Target, pyridoxamine 5-phosphate oxidase from Actinomycetes (possibly a single domain of it): MALTLQERQEFLAQPHIGALAVAVGSDRAPLNVPIWYQYSPGGELWVTTGAESRKVRALEGAGRFSLMVQTVEPRVRYVTAEGAVLRIEPATEAMLHEMAARYLPADKVEPYLKFAESLGPQVAVFMRPEQWLSADMGAA

Starting binder, a 116-residue nanobody: QVQLQESGGGLVQAGGSLRLSCVASGRSTSDDFMVWFRQAPGKERKFVAAILGTTPAYAESVKGRFTISRDNAKNTVHLQMNSLKPEDTAVYYCHSYNLLTLGDYWGKGTQVTVSS

Here is the predicted structure of the unmutated complex.
């Protein structure tokens, strides 16, 4: 069964691992990779990635992406959100901290942020969900 | 599901060197965020060095003296500790974290004691 809008937004707000999909050309399958993301219900979705990454080049070229999240326990569910890239901005230290704290235990945040310093400049890529797909397939 | 076993600790004089190893079993940890932590008596556990893929990161207190590396064929992470100081005395813990499954695992620790 499809989820309601509220259910889709609430599910996406939880720190699931996202599957990012973005077109890379007419003769190639989309770039499809796992990614961390941030989202609040009713708001924008954003991801962080290296400023010179293949992901950023694809996002700039396509101007759109989709992100799918899923669980297999306690319920089998997925939600996909798709929309236009609204903006790409330098990621602030606060944004990088927020993303790490969302996915990592507290004592892992510092070592991760220290590691991230060695990755070069990071950007945040923003999207507002325009199109949704979802299903709840019941208890696992 | 992952078991981590540290080795290589011991007693060493200041200025000396030790090489710690952390051997993982249960599955490959080549894609894990591997971290060495240390805990001195009466103190909180602190990050020492980390590696994801081939890219290392270090706490400021050990930068230039310690080197983290990994050997994926042996499912092992190493910490080469040079120019050891009494302040480096601690139990050193290996930690494995997978950024995509969010699973984490700790070793039991190995004691390093640096005498003056």
């Amino acid at each position: 069964m499809a989820l309601t809008l509220q259910e889709r937004q609430e599910f996406l707000a939880q720190p699931h691992i996202g599957a990012l999909a973005v077109a890379v050309g007419s003769d190639r399958a989309p770039l499809n990779v796992p990614i961390w993301y941030q989202y609040s219900p009713g708001g924008e979705l954003w991801v962080t990635t290296g400023a010179e990454s293949r992901k950023v080049r694809a996002l700039e070229g396509a101007g759109r992406f989709s992100l799918m999240v899923q669980t297999v326990e306690p319920r089998v569910r997925y939600v996909t959100a798709e929309g236009a890239v609204l903006r790409i901005e330098p990621a602030t230290e606060a944004m990088l901290h927020e993303m790490a704290a969302r996915y990592l235990p507290a004592d892992k945040v510092e070592p991760y942020l220290k590691f991230a310093e060695s990755l070069g400049p990071q950007v945040a890529v923003f999207m507002r969900p325009e199109q949704w797909l979802s299903a709840d397939m019941g208890a696992a | 599901q992952v078991q981590l076993q540290e080795s290589g600790g011991g007693l060493v004089q200041a200025g000396g060197s030790l090489r710690l190893s952390c051997v993982a079993s249960g599955r490959s940890t080549s894609d894990d965020f591997m971290v060495w932590f240390r805990q001195a008596p009466g103190k909180e556990r602190k990050f020492v060095a980390a590696i994801l893929g081939t890219t290392p990161a270090y706490a400021e207190s050990v930068k230039g003296r310690f080197t983290i590396s990994r050997d994926n064929a042996k499912n092992t992470v190493h910490l080469q500790m040079n120019s050891l100081k009494p302040e480096d005395t601690a139990v050193y813990y290996c930690h494995s974290y997978n950024l995509l499954t969010l699973g984490d695992y700790w070793g039991k620790g190995t004691q390093v004691t640096v005498s003056s």

The site centers on a helical stretch of the target carrying Lys108, Pro111, Tyr112, Lys114 and Phe115, which meets the nanobody's CDR1, CDR2 and framework. CDR3 also reaches the target's Ile17, Pro34, Trp36, Tyr103 and Leu104. Numbering runs sequentially along each chain, without an antibody scheme.

Every structure and binding outcome here is computed, not measured. Each round makes substitutions in the nanobody and compares the result with the parent sequence, the best design up to that point.

## Round 1: positions 55 and 100

Thr55 in CDR2 rests on the target's Phe115, and Leu100 in CDR3 on its Pro34. Do Thr55 to Val and Leu100 to Phe improve binding?

Prediction: No, it is about the same, so the parent stays.

Val55 keeps the Phe115 contact, while Phe100 spreads across the target's Ile17, Pro34 and Trp36. Touching more surface brings this pair no evident gain.

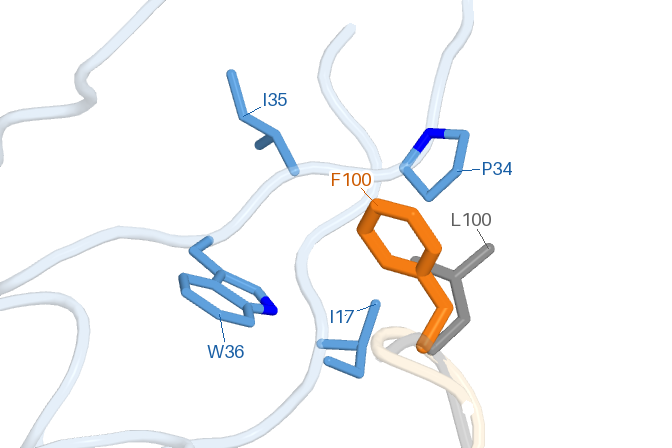
Leu100 to Phe near the target's Ile17, Pro34 and Trp36, with the old side chain gray, the new one orange and target residues blue. Dashes in these pictures mark polar contacts in a single prediction; the text follows the consensus of the predictions, so the two can differ.

## Round 2: positions 33 and 50

Phe33 in CDR1 lies against the target's Pro111, Tyr112 and Phe115, while Ala50 in CDR2 just grazes Pro111. Is a version with Phe33 to Ile and Ala50 to Phe a better binder?

Prediction: No, it is a poorer one.

The variant cannot be placed reliably on the target. Removing one ring may leave a gap, and adding the other may crowd the helix.

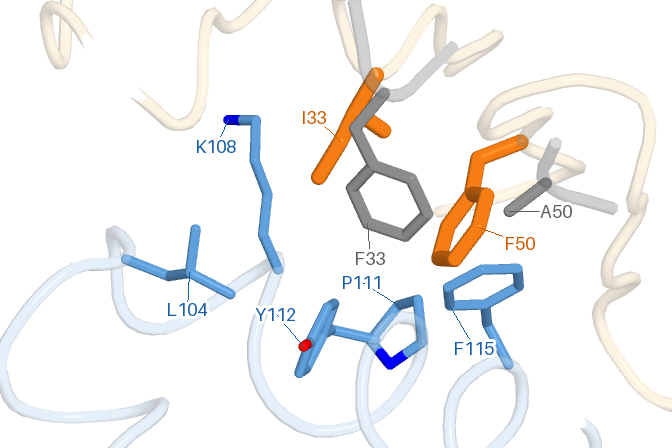
Phe33 to Ile and Ala50 to Phe, with the target's Pro111, Tyr112 and Phe115.

## Round 3: positions 55 and 99

Thr55 touches the target's Phe115. Leu99 in CDR3 leans on the target's Trp36 and hydrogen-bonds to it through its own backbone. How does the nanobody fare with Thr55 to Asp and Leu99 to Phe?

Prediction: It probably underperforms the parent.

No dependable pose emerges. A charge is a poor partner for a phenyl ring, and Phe99 may be too bulky, but this round cannot separate the two.

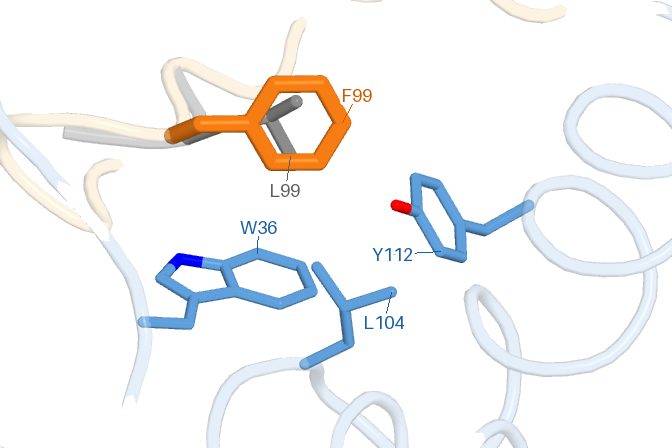
Leu99 to Phe beside the target's Trp36, Leu104 and Tyr112.

## Round 4: position 102

Leu102 in CDR3 sits against the target's Ile17 and Tyr103. Which binds more tightly in the model, the Leu102 to Phe variant or the parent?

Prediction: The variant, which becomes the parent sequence.

Phe102 keeps the same partners, and the binder's Leu100 now reaches Ile17, although its Trp106 leaves the target's Lys108. A broad, flat ring probably covers this hydrophobic patch more fully than leucine.

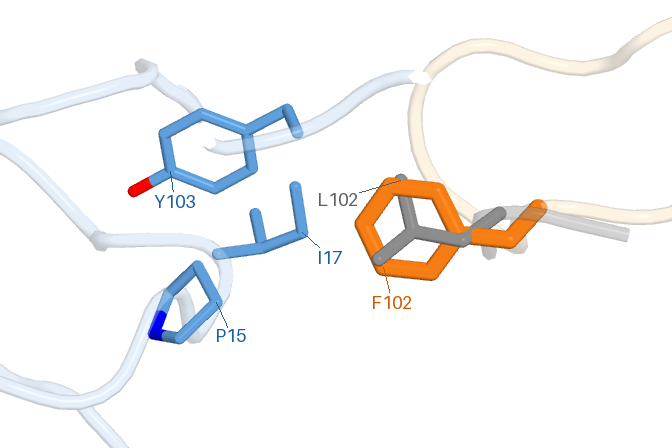
Leu102 to Phe beside the target's Pro15, Ile17 and Tyr103.

## Round 5: position 97

Tyr97 in CDR3 hydrogen-bonds to the backbone of the target's Tyr103 and touches its Leu104 and Pro105. Which way does binding move with Tyr97 to Trp?

Prediction: Sharply downward.

Trp97 meets the target's Leu104 and Lys108, without the hydrogen bond. The binder's Leu99 also loses its bond to Trp36, and Leu100 leaves Ile17, suggesting that the larger ring displaces the loop.

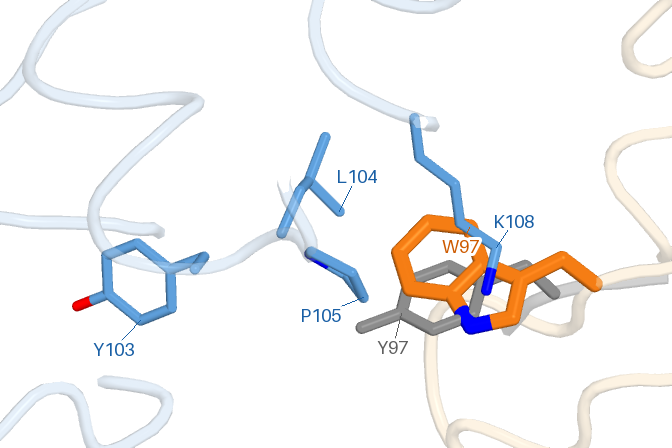
Tyr97 to Trp among the target's Tyr103, Leu104, Pro105 and Lys108.

## Round 6: positions 99 and 102

The binder's Leu99 holds the target's Trp36, and its Phe102 covers Ile17 and Tyr103. Does combining Leu99 to Phe with Phe102 to Leu help or hurt?

Prediction: It hurts.

Phe99 touches the target's Trp36, Leu104 and Tyr112 but lacks the backbone bond. Leu102 finds no stable partner, Leu100 leaves Ile17 and Pro34, and Tyr97 loses its hydrogen bond. Undoing round 4 likely explains some of this, and Phe99 may also shift the loop.

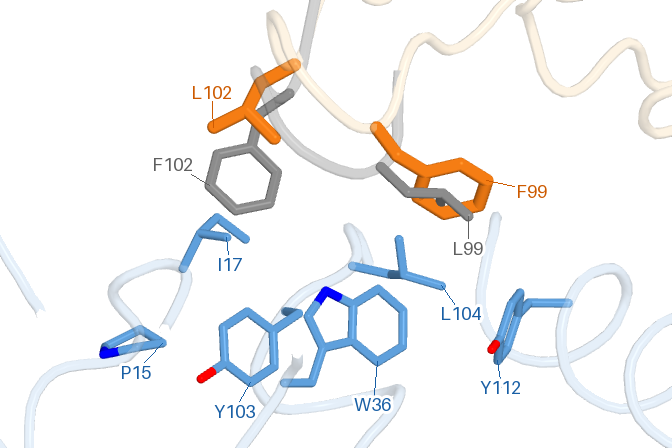
Leu99 to Phe and Phe102 to Leu, with the target's Ile17, Trp36, Tyr103, Leu104 and Tyr112.

## Round 7: position 99

Leu99 meets the target's Trp36 with both side chain and backbone. Is Leu99 to Gln an improvement?

Prediction: No, it is a large regression.

The model no longer settles on a pose. Glutamine is similar in size but polar, so this spot probably needs leucine's greasy, branched shape against the tryptophan.

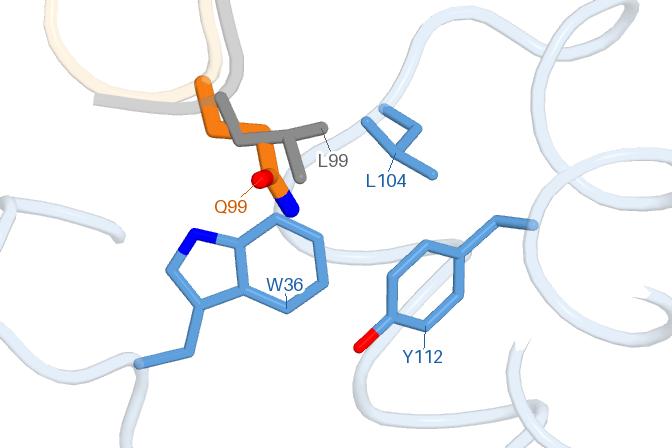
Leu99 to Gln near the target's Trp36, Leu104 and Tyr112.

## Round 8: positions 99 and 104

Along with Leu99 on the target's Trp36, CDR3 supplies Asp104, which forms a salt bridge with the target's Lys108. Do Leu99 to Tyr and Asp104 to Leu make a better binder?

Prediction: No, a much poorer one.

The binding mode becomes uncertain. Leucine cannot form the salt bridge, and tyrosine puts bulk and polarity beside Trp36. Either could be responsible.

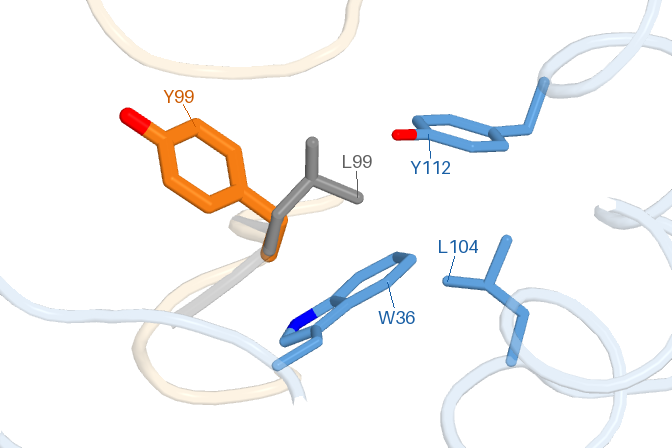
Leu99 to Tyr, laid onto the earlier design's pose, with the target's Trp36, Leu104 and Tyr112.

## Round 9: positions 57 and 97

Ala57 in CDR2 nestles against the target's Lys114 and Phe115, and Tyr97 bonds to the backbone of its Tyr103. How does Ala57 to Asp with Tyr97 to Trp compare?

Prediction: It probably falls far short of the parent.

Trp97 was already costly alone, but that variant still had a pose and this one has none to trust. Aspartate may suit the spot beside Phe115 badly, despite the nearby lysine.

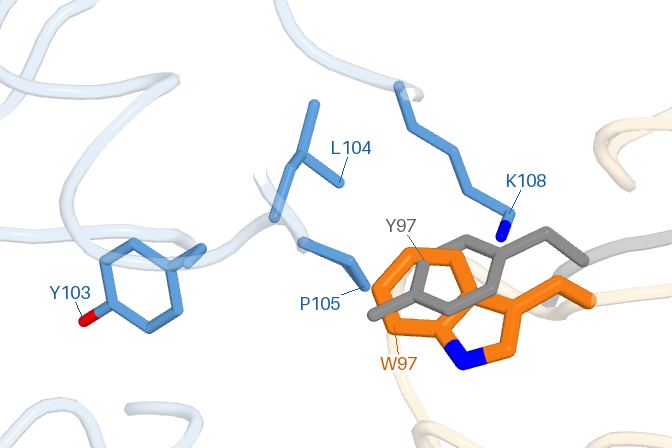
Tyr97 to Trp, with the target's Tyr103, Leu104, Pro105 and Lys108.

## Round 10: positions 35 and 103

Val35 in CDR1 touches the target's Pro111, while the binder's Gly103 in CDR3 has no consistent partner. Which is modelled to bind more tightly, the parent or a variant with Val35 to Ile and Gly103 to Glu?

Prediction: The variant, and both substitutions carry forward.

Ile35 stays on Pro111, perhaps fitting more snugly with its extra carbon. Glu103 makes no lasting contact, so the contacts cannot assign credit. The gain comes even though Tyr97 loses its hydrogen bond.

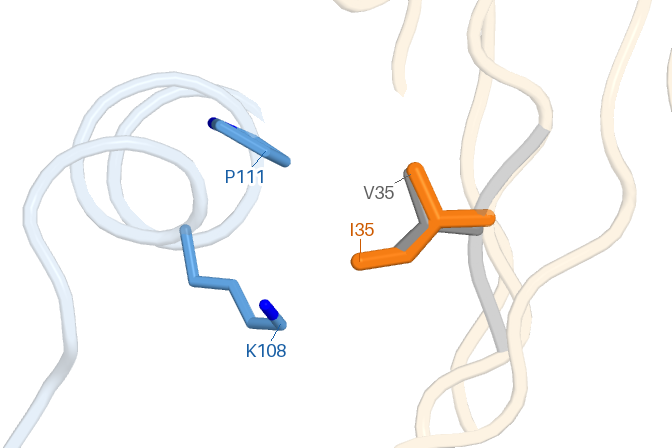
Val35 to Ile beside the target's Lys108 and Pro111.

## Round 11: positions 55 and 57

In CDR2, Thr55 touches the target's Phe115, and Ala57 touches Lys114 and Phe115. Where does binding go with Thr55 to Ser and Ala57 to Thr?

Prediction: Downward.

Both residues keep their partners, but the binder's Phe33 loses Phe115, Ile35 loses Pro111 and Phe47 loses Glu110. Extra bulk at 57 may nudge the helix away, though the smaller serine could contribute.

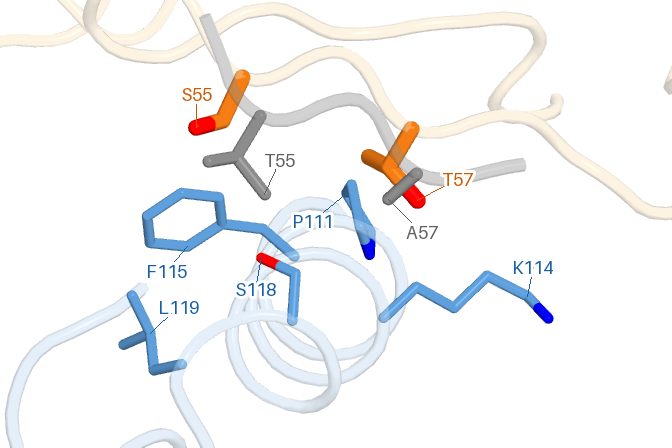
Thr55 to Ser and Ala57 to Thr, with the target's Lys114, Phe115 and Ser118.

## Round 12: positions 33 and 57

The binder's Phe33 covers the target's Pro111, Tyr112 and Phe115, with Ala57 alongside on Lys114 and Phe115. Does pairing Phe33 to Glu with Ala57 to Val help or hurt?

Prediction: It hurts badly.

No convincing complex forms in the model. Glutamate would bring a charge into a cluster of rings, and valine may be too wide for alanine's place.

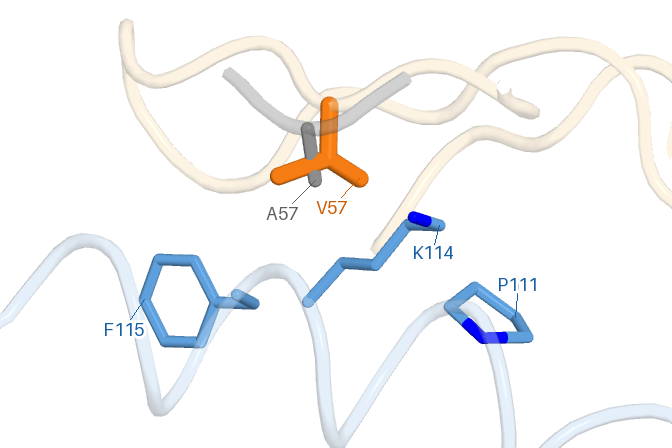
Ala57 to Val near the target's Pro111, Lys114 and Phe115.

## Round 13: positions 29 and 97

Thr29 in CDR1 has no regular contact with the target. Tyr97 now rests on the target's Leu104, Pro105 and Lys108. Do Thr29 to Ile and Tyr97 to Leu improve binding?

Prediction: Yes, and this becomes the parent sequence.

Leu97 touches only Lys108, and the binder's Ile35 and Phe37 now pack against that lysine too. A smaller residue at 97 may let them close around its hydrocarbon stem. Ile29 has no steady partner, but an indirect contribution remains possible.

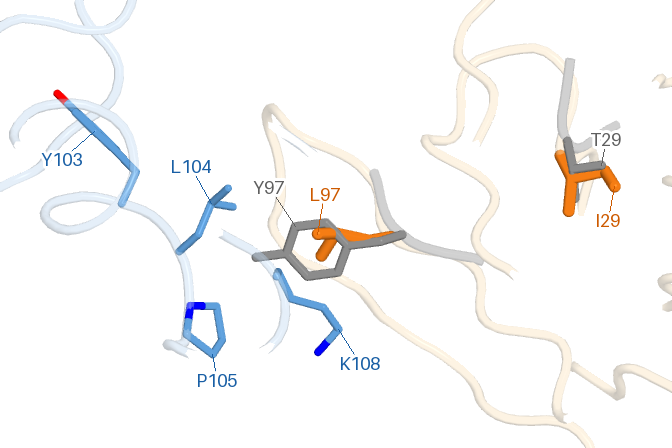
Tyr97 to Leu and Thr29 to Ile, with the target's Tyr103, Leu104, Pro105 and Lys108.

## Round 14: positions 57 and 97

The binder's Ala57 sits on the target's Lys114 and Phe115, and its Leu97 on Lys108. Is a version with Ala57 to Gln and Leu97 to His the better binder?

Prediction: No, it is far poorer.

Its placement is unreliable. Both substitutions replace nonpolar packing with polar groups, and glutamine needs much more room than alanine, so either may be at fault.

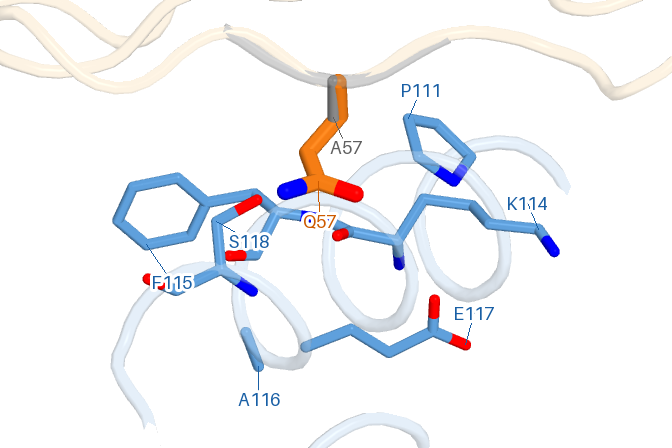
Ala57 to Gln, laid onto the earlier design's pose, with the target's Pro111, Lys114, Phe115 and Ser118.

## Round 15: positions 50 and 102

The binder's Ala50 brushes the target's Pro111, while Phe102 lies on the target's Ile17, Tyr103 and Leu104. How do Ala50 to Pro and Phe102 to His measure up?

Prediction: The variant probably trails the parent.

Pro50 packs against Pro111, but His102 only skims Ile17 and Tyr103. The binder's Leu99 loses Tyr112 and its bond to Trp36, and Ile35 leaves Lys108. A smaller, polar ring likely anchors CDR3 less well, though proline may share the blame.

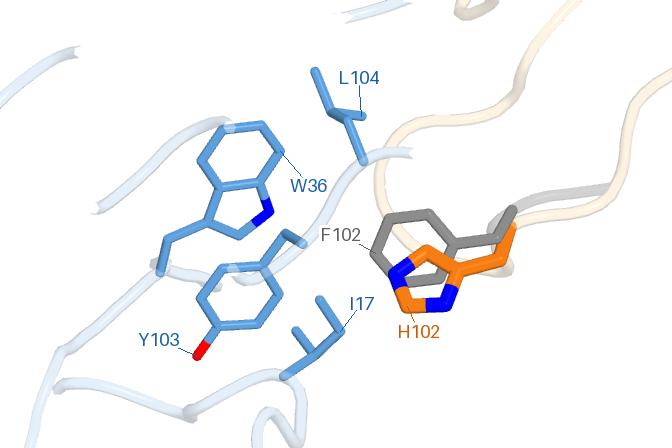
Phe102 to His among the target's Ile17, Trp36, Tyr103 and Leu104.

## Round 16: position 33

The binder's Phe33 contacts the target's Pro111, Tyr112 and Phe115. Which has the tighter predicted binding, the Phe33 to Ile variant or the parent?

Prediction: The parent, by a wide margin.

Ile33 makes no stable contact. Ile35 and Phe37 lose the target's Lys108, and a salt bridge gained between that lysine and the binder's Asp104 does not compensate. Hydrophobicity alone seems insufficient here without the ring's reach and flat face.

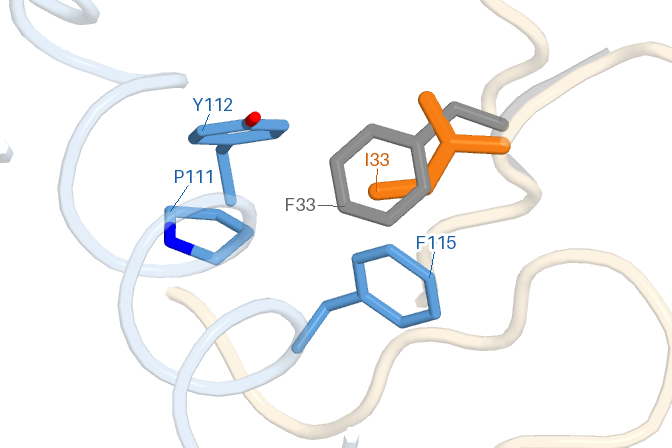
Phe33 to Ile beside the target's Pro111, Tyr112 and Phe115.

## What this target wants

The best design, from round 13: QVQLQESGGGLVQAGGSLRLSCVASGRSISDDFMIWFRQAPGKERKFVAAILGTTPAYAESVKGRFTISRDNAKNTVHLQMNSLKPEDTAVYYCHSLNLLTFEDYWGKGTQVTVSS

It carries Thr29 to Ile, Val35 to Ile, Tyr97 to Leu, Leu102 to Phe and Gly103 to Glu. It is predicted to bind far better than the starting nanobody, with a confidently modelled interface.

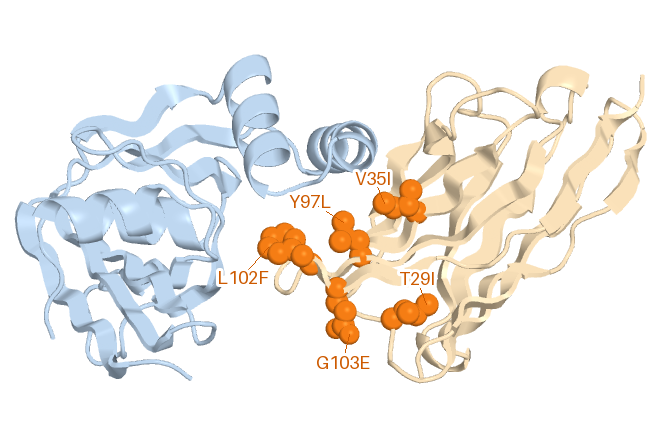
The final complex, with the target pale blue, the binder pale orange and side chains that differ from the start as orange spheres.

The predictions favor phenylalanine at binder position 33, against the target's Pro111, Tyr112 and Phe115, and at 102, against its Ile17, Tyr103 and Leu104. They also favor leucine at 99, packed against the target's Trp36 and bonded to it through the backbone. Single substitutions support each of these choices.

Paired substitutions suggest aliphatic side chains at 35 and 97, which join the binder's Phe37 around the target's Lys108, and a small alanine at 57. The binder's Phe47 and Leu52 add packing along the helix, and its Glu60 and His95 make polar contacts with the target's Lys114 and Lys108, though none of these was varied.

The predictions argue against losing the ring at 33, tryptophan at 97, polar or aromatic replacements at 99 and, less certainly, anything larger at 57. Throughout, they favor side chains that fit while leaving their neighbors seated over those that simply touch more of the target.